User: What surface does this nanobody cover on its target, a DUF1902 domain-containing protein from Burkholderiales?

Target: MTDGDDDDDGDVAHADDSVPDIIESPLSQQVTRHGVTVRIEIYGDSHDRWILEVVDAENASHVWEEHFETDQQALDEALRALDEEPLEFFGRITQQPLN

Starting nanobody: EVQLVESGGGLVQPGGSLRLSCAASGFFFDKYDGIHWVRRAPGKGEELVARLSGLFNITYYADSVKGRFTISADISKNTAYLQMNSLRVEDTAVYYCARATLRHGYRYQVWEQEHWGQGTLVTVSS

Predicted complex (target, then binder):
Amino acid sequence: MTDGDDDDDGDVAHADDSVPDIIESPLSQQVTRHGVTVRIEIYGDSHDRWILEVVDAENASHVWEEHFETDQQALDEALRALDEEPLEFFGRITQQPLN
Amino acid sequence: EVQLVESGGGLVQPGGSLRLSCAASGFFFDKYDGIHWVRRAPGKGEELVARLSGLFNITYYADSVKGRFTISADISKNTAYLQMNSLRVEDTAVYYCARATLRHGYRYQVWEQEHWGQGTLVTVSS
Repeated sequence: MTDGDDDDDGDVAHADDSVPDIIESPLSQQVTRHGVTVRIEIYGDSHDRWILEVVDAENASHVWEEHFETDQQALDEALRALDEEPLEFFGRITQQPLN
Repeated sequence: EVQLVESGGGLVQPGGSLRLSCAASGFFFDKYDGIHWVRRAPGKGEELVARLSGLFNITYYADSVKGRFTISADISKNTAYLQMNSLRVEDTAVYYCARATLRHGYRYQVWEQEHWGQGTLVTVSS
């Protein structure tokens, strides 16, 4: 009659290494230009691996392939992209989905 | 024929919970597809609520739902889910599941919404 053979109360301290915690940077923000708003999302699983995502007003998700060492570096790249590729991020509102 | 069918919506009181389902047919979700939950409420355009990225296995949540909503998928059932807890009146909307397909860009990958379901209405009312 051995119910609960694992009754030692040992925490599974290393059993969750397959699901990293997601940390959102406080630098995540919205940027509005010419009445069009995009969302800069900066997140990662530690201080050393930050992922940059920018979601435009048509809900297209742009995810950078590189990881950034700091969240400020990710923000700097987001702002550069918004400045240098305005049609991609702010001009997409004028391109209606074909139905 | 590609189809996405949402279900699980309904009327719930503030503080309640609902689980939405998004069943796919005509294609199989794979590790490169994105799954988006989008909602449309009066006075707000379409809002991306949650995203599950197959390529990065990364979840995204709008600030308005963080800590309350959880996106997940069961690939063996070809179904995505949105667990909604601690619901508020402002969560009232039609919720759509969208398949997002990958477009490679210069320094980033782009997931663009390509197929939508019919939507499921969630009404949060006291």

Expert: The site spans several strands and their neighbouring loops and helices, mixing acidic and hydrophobic side chains. All structures and outcomes here are model predictions, not experimental results. Numbering is sequential along each chain, not by an antibody scheme.

User: Imagine the binder with only p.Arg51His, in CDR2. How would its affinity compare?

Expert: Predicted affinity is roughly unchanged. Neither version docks reliably, so there are no contacts to compare. The start remains the incumbent, our best so far.

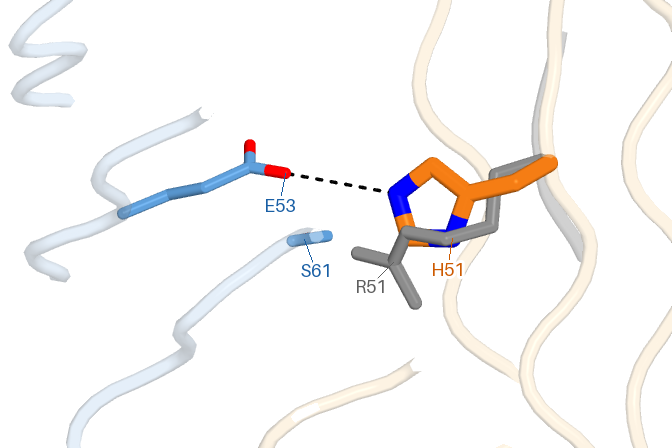
The p.Arg51His swap near target Glu53 and Ser61, with the old binder overlaid on the new pose (old side chain gray, new orange, target blue). The close-ups each come from a single predicted structure, whose polar contacts are dashed; the text counts only contacts that most of the models share.

User: Could p.Gln109Leu, in CDR3, weaken the interaction?

Expert: Unlikely; it is predicted to strengthen it greatly. The binder now has a defined pose, with Leu109 hydrogen-bonding backbone to backbone with target Val63 and packing against target Glu65. Leucine may help CDR3 settle along that strand. This becomes the incumbent.

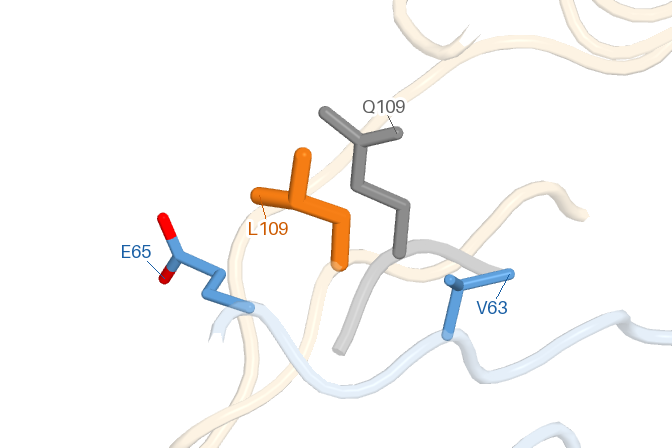
The p.Gln109Leu swap with target Val63 and Glu65.

User: I'm thinking about p.Glu112Thr in CDR3. Worth it?

Expert: Probably not; predicted binding falls sharply. Binder Glu112 forms a salt bridge with target Arg92, which neutral threonine cannot make. That may be why no reliable pose remains.

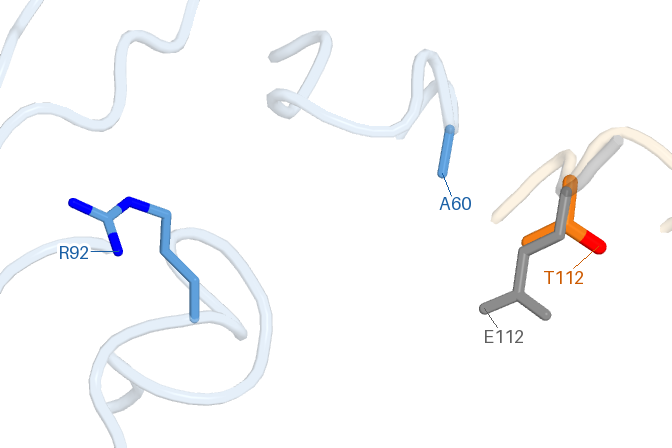
The p.Glu112Thr swap with target Ala60 and Arg92.

User: How would p.Val110Gln/p.Trp111Asn, in the same loop, compare?

Expert: Predicted affinity is far lower. Binder Val110 rests on target His62, while Trp111 pairs with the target's Ser61 backbone and covers its Val63. The polar replacements leave docking uncertain, perhaps through lost hydrophobic packing, though this round cannot separate them.

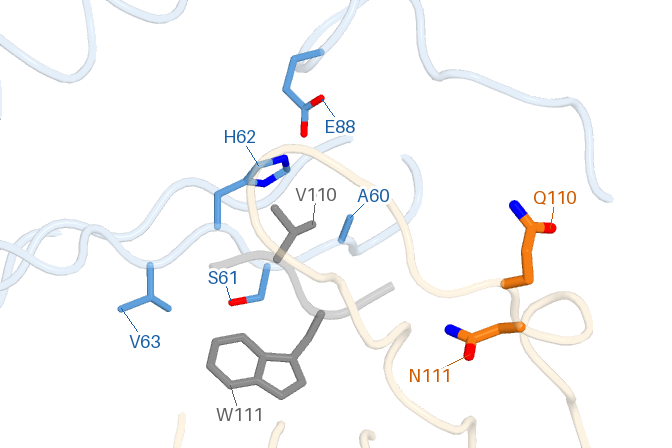
The p.Val110Gln/p.Trp111Asn variant overlaid on the earlier pose, with target Ser61, His62 and Val63.

User: Could p.Lys31Arg/p.Arg103His weaken binding?

Expert: Yes, a large loss is predicted. Lys31 in CDR1 has no stable contact, whereas Arg103 in CDR3 bridges to target Glu88, despite the like charge of target Arg92 nearby. The variant has no dependable pose. Mostly neutral histidine plausibly forfeits the bridge, but either swap could contribute.

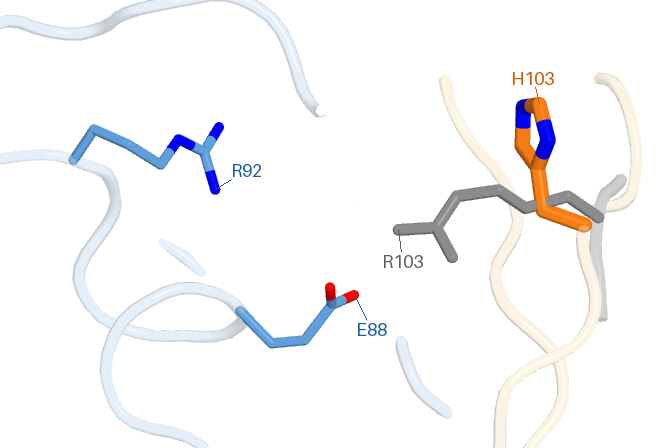
The p.Arg103His swap with target Glu88 and Arg92.

User: Is p.Trp111Tyr worth trying?

Expert: Probably not; binding is predicted to fall. Tyrosine keeps the backbone bond to target Ser61 and the packing on Val63, and also leans on Ser61. The pose shifts, bringing binder Phe56 against target Ile51 and binder Tyr60 against target Arg39. These contacts don't explain the loss, though ring size may matter.

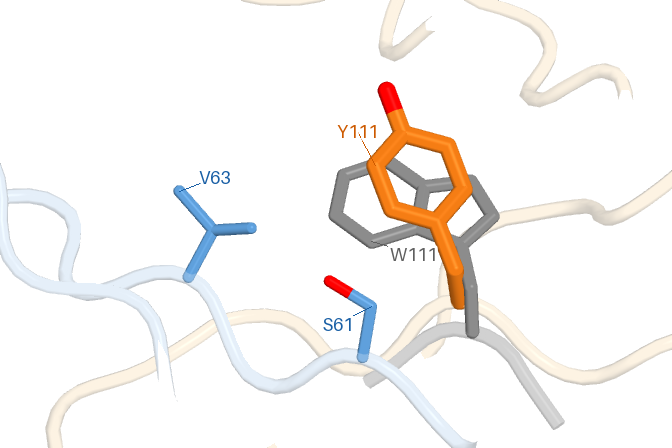
The p.Trp111Tyr swap with target Ser61 and Val63.

User: Suppose only p.Gln113Tyr changes, in CDR3. What happens to affinity?

Expert: It is predicted to be far lower. Binder Gln113 only grazes target Glu58 and Asn59, yet with tyrosine no convincing pose emerges. Such light contacts leave the cause unclear.

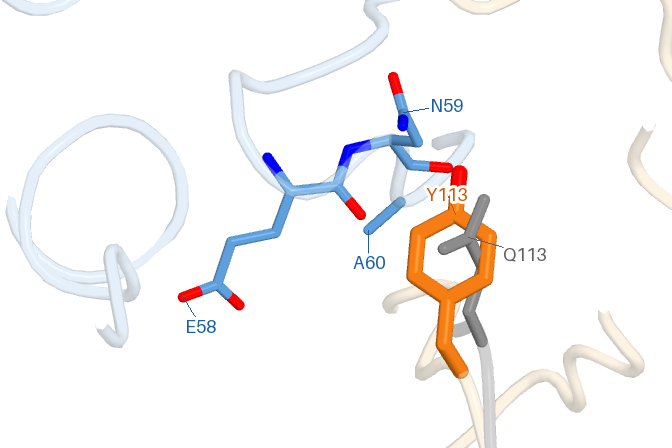
The p.Gln113Tyr variant overlaid on the earlier pose, with target Glu58, Asn59 and Ala60.

User: Might p.Ser53Ile/p.Gly54Arg, in CDR2, weaken the interaction?

Expert: Unlikely; stronger binding is predicted. Neither original residue holds a steady contact. Ile53 now brushes target Glu53, Ser61 and Val63, Arg54 finds no lasting partner, and binder Tyr108 loses its packing on target Glu88. Added hydrophobic surface or positive charge near an acidic target might help, but neither is isolated. Both swaps join the incumbent.

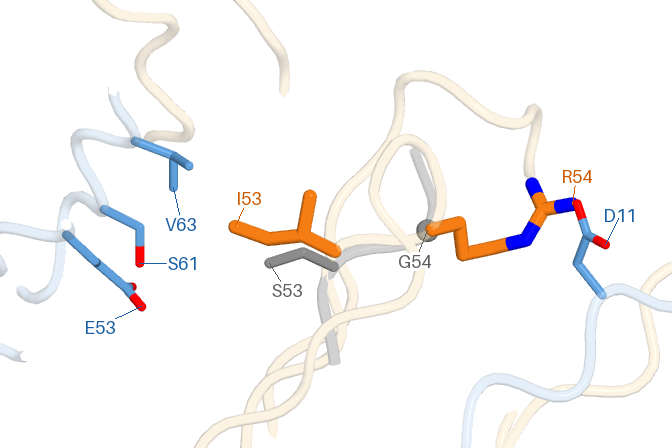
The p.Ser53Ile/p.Gly54Arg swaps with target Asp11, Glu53, Ser61 and Val63.

User: Is p.Arg51His worth another look on this incumbent?

Expert: Probably, yes; a large gain is predicted. Arginine's salt bridge to target Glu53 becomes a histidine hydrogen bond, and the pose shifts. Binder Phe56 meets target Glu65, binder Tyr60 hydrogen-bonds to target Arg39, and binder Tyr108 regains target Glu88, whose charge no longer sits close to binder Glu112. The shorter side chain may allow better seating once the earlier swaps are present. It is carried forward.

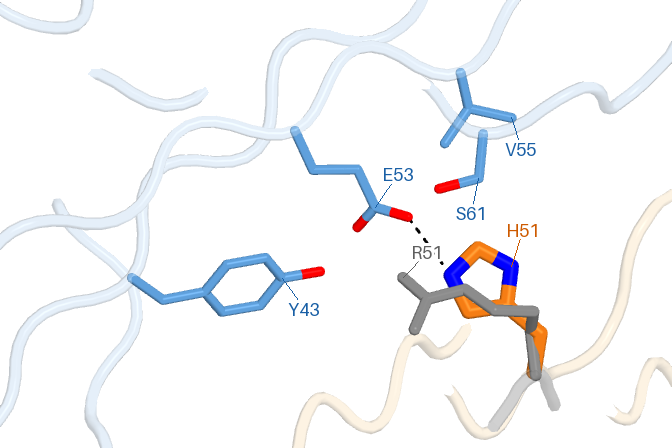
The p.Arg51His swap with target Tyr43, Glu53, Val55 and Ser61.

User: How would a version with p.Leu109Arg compare?

Expert: Its predicted affinity is lower. Arginine keeps the backbone bond to target Val63 and the packing on target Glu65, even adding a salt bridge there. But binder Tyr108 comes off target Glu88, so the new charge pair may not repay disturbed packing next door.

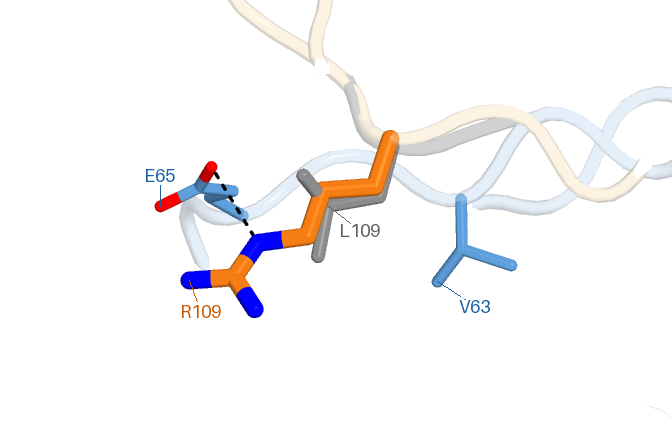
The p.Leu109Arg swap with target Val63 and Glu65.

User: Could p.Arg107Met/p.Tyr108Ile, in CDR3, weaken binding?

Expert: Yes, severely, by prediction. Methionine keeps the backbone bond to target Glu65 but loses salt bridges to target Glu66 and Glu77. Tyr108 lies against target His62, Val63, Trp64, Glu85, Glu88 and Phe89, hydrogen-bonding to Glu85; isoleucine reaches only His62 and Trp64. The pose shifts, with binder Asp63 bridging to target Arg39 and binder Phe56 leaving target Glu65. Losing the broad ring is a plausible cause, though not isolated.

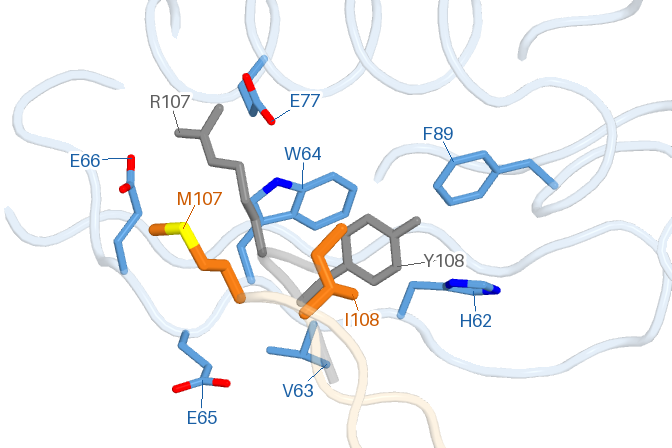
The p.Arg107Met/p.Tyr108Ile swaps with target His62, Trp64, Glu65, Glu66, Glu77 and Phe89.

User: What about p.Arg107Tyr? Worth it?

Expert: Probably not; weaker binding is expected. Tyrosine packs against target Arg80, removing a meeting of like charges, but gives up both salt bridges and the backbone bond to target Glu65. That appears a poor trade.

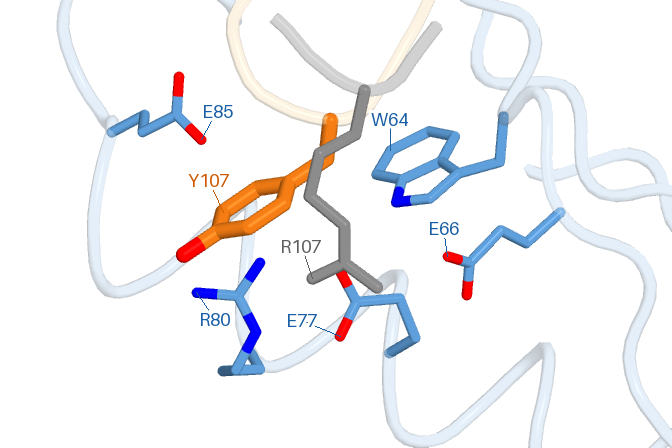
The p.Arg107Tyr swap with target Glu66, Glu77 and Arg80.

User: Picture p.Asn57Ile/p.Val110Leu. How does affinity compare?

Expert: It is predicted to be far lower. In CDR2, position 57 trades a glancing contact with target Pro20 for one with Ile22. Leu110 still touches target His62, but binder Arg103, Arg107 and Tyr108 respectively lose the target's Glu88 salt bridge, Glu65 backbone bond and Glu85 packing. Leucine may displace CDR3, although the swaps are not separated.

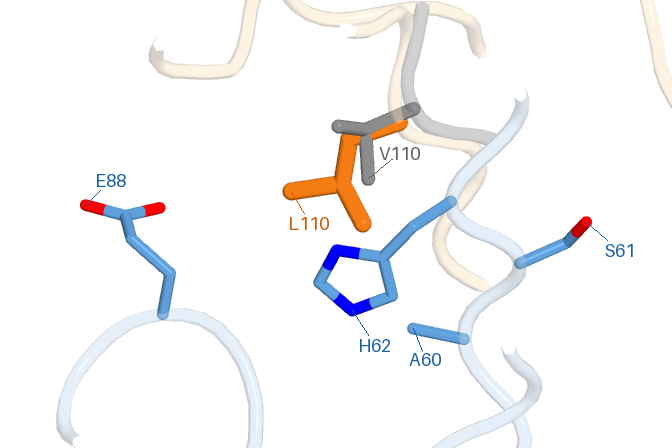
The p.Val110Leu swap with target His62 and Glu88.

User: Could p.Asn57Ser weaken the interaction?

Expert: Unlikely; predicted binding stays similar. The faint touch on target Pro20 disappears, and a shifted pose puts binder Tyr60 against target Arg39. Asn57 seems to contribute little, and the incumbent stays.

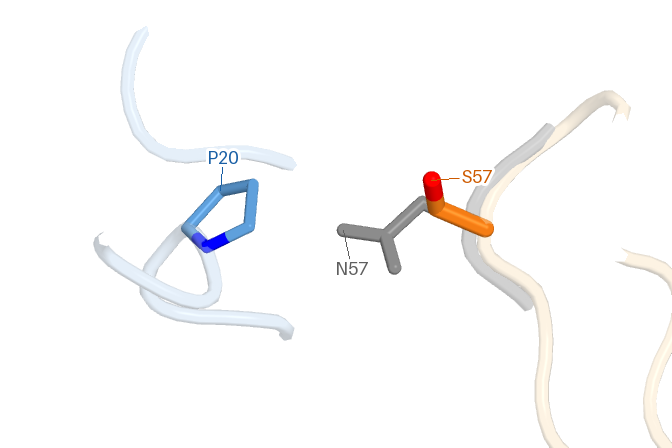
The p.Asn57Ser swap with target Pro20.

User: Would p.Val110Asn be worthwhile?

Expert: Probably not; a steep fall in binding is predicted. Packing on target His62 becomes a hydrogen bond. Binder Glu112 and Gln113 gain bonds to target Arg92 and Asn59, but binder Arg103 and Arg107 again lose the Glu88 bridge and Glu65 backbone bond. Compact, strand-favoring valine may hold the loop in register.

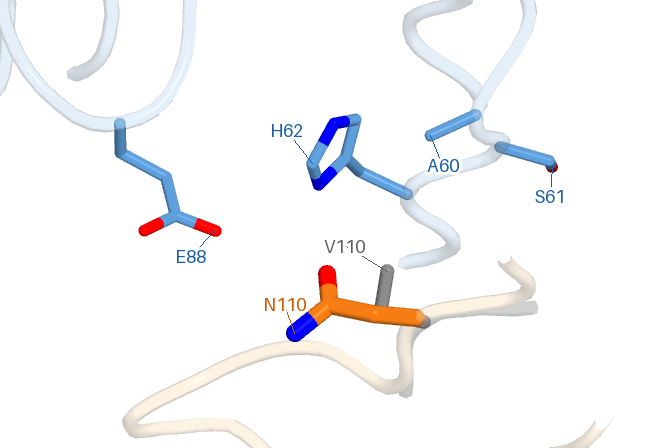
The p.Val110Asn swap with target His62 and Glu88.

User: Imagine p.Trp111Asn alone. How would it compare?

Expert: Predicted affinity is far lower. Tryptophan lies along target Ser61 and Val63, whereas asparagine leaves no trustworthy pose. Given tyrosine's milder loss earlier, a large aromatic surface seems important.

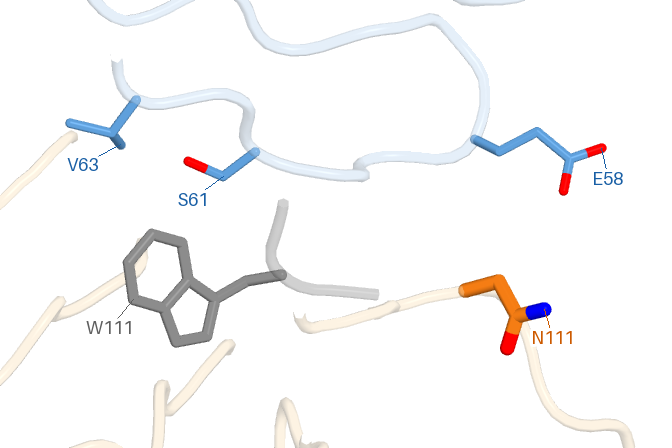
The p.Trp111Asn variant overlaid on the earlier pose, with target Glu58, Ser61 and Val63.

User: Could p.His51Gln weaken binding?

Expert: Yes, a large loss is expected. Glutamine hydrogen-bonds to target Ser61 instead of Glu53. Binder Phe56 leaves target Glu65, while binder Tyr60 loses target Glu41 and trades its hydrogen bond to target Arg39 for packing. Histidine's rigid ring may position CDR2 better.

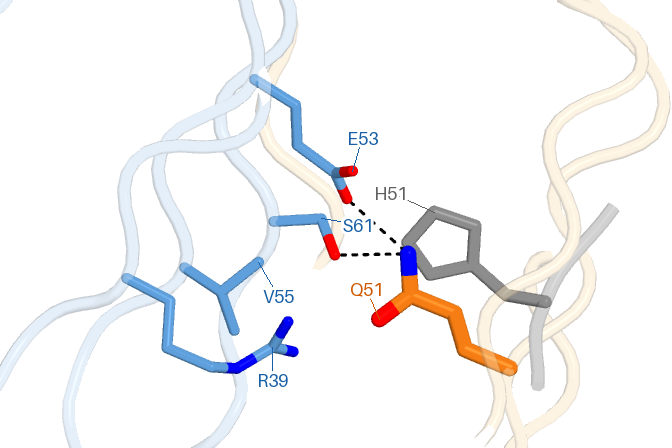
The p.His51Gln swap with target Arg39, Glu53, Val55 and Ser61.

User: I'm considering p.Arg107Asn. Worth it?

Expert: Not for binding; little change is expected. Asparagine replaces the salt bridges with hydrogen bonds to target Trp64 and Glu77, while binder Tyr108 slips off target Val63. Unlike tyrosine at 107, it preserves the backbone bond to target Glu65, suggesting that the charge is dispensable when this bond and polar contacts remain. The incumbent stands.

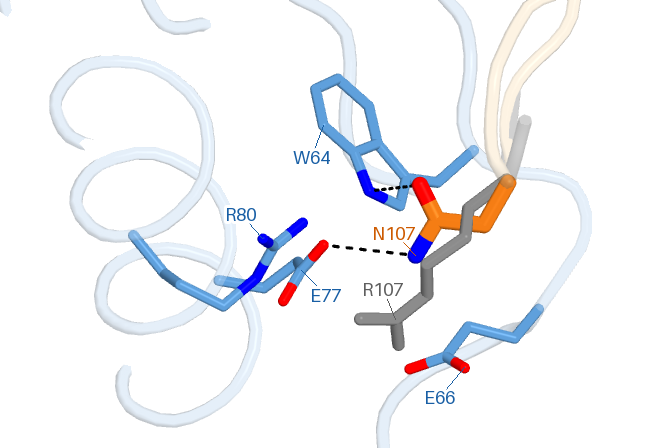
The p.Arg107Asn swap with target Trp64, Glu66, Glu77 and Arg80.

User: Which design is best overall, and what does this target want?

Expert: The best carries p.Arg51His/p.Ser53Ile/p.Gly54Arg/p.Gln109Leu, with a confidently modelled interface and far better predicted binding than the start.

Its sequence: EVQLVESGGGLVQPGGSLRLSCAASGFFFDKYDGIHWVRRAPGKGEELVAHLIRLFNITYYADSVKGRFTISADISKNTAYLQMNSLRVEDTAVYYCARATLRHGYRYLVWEQEHWGQGTLVTVSS

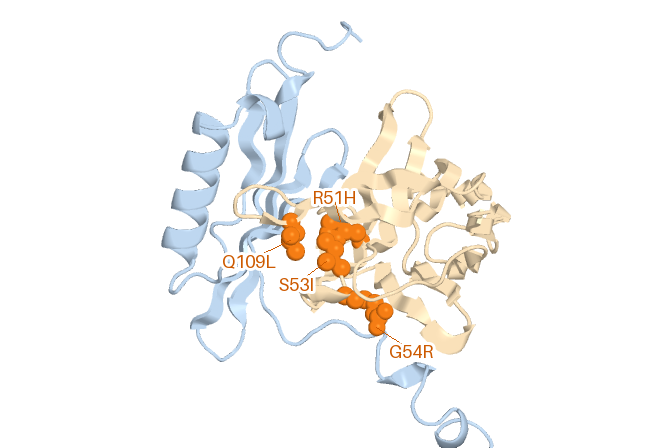
The final complex, target pale blue and binder pale orange, with side chains that differ from the start as orange spheres.

The predictions favor a CDR3 whose backbone at 107, 109 and 111 pairs with target Glu65, Val63 and Ser61. On the binder, they prefer arginine or asparagine at 107, leucine at 109, valine at 110 and tryptophan at 111, with Glu112 and Gln113 retained. Its broadly packed Tyr108 and salt-bridging Arg103 also look important, though each changes only alongside another swap.

In CDR2, they favor His51 bonded to target Glu53, in the company of binder Ile53 and Arg54, with binder Phe56, Ile58 and Tyr60 covering the strands. They disfavor tyrosine at 107 or 113, smaller side chains at 111, and polar or charged replacements at 109 and 110, even when those add a hydrogen bond or salt bridge.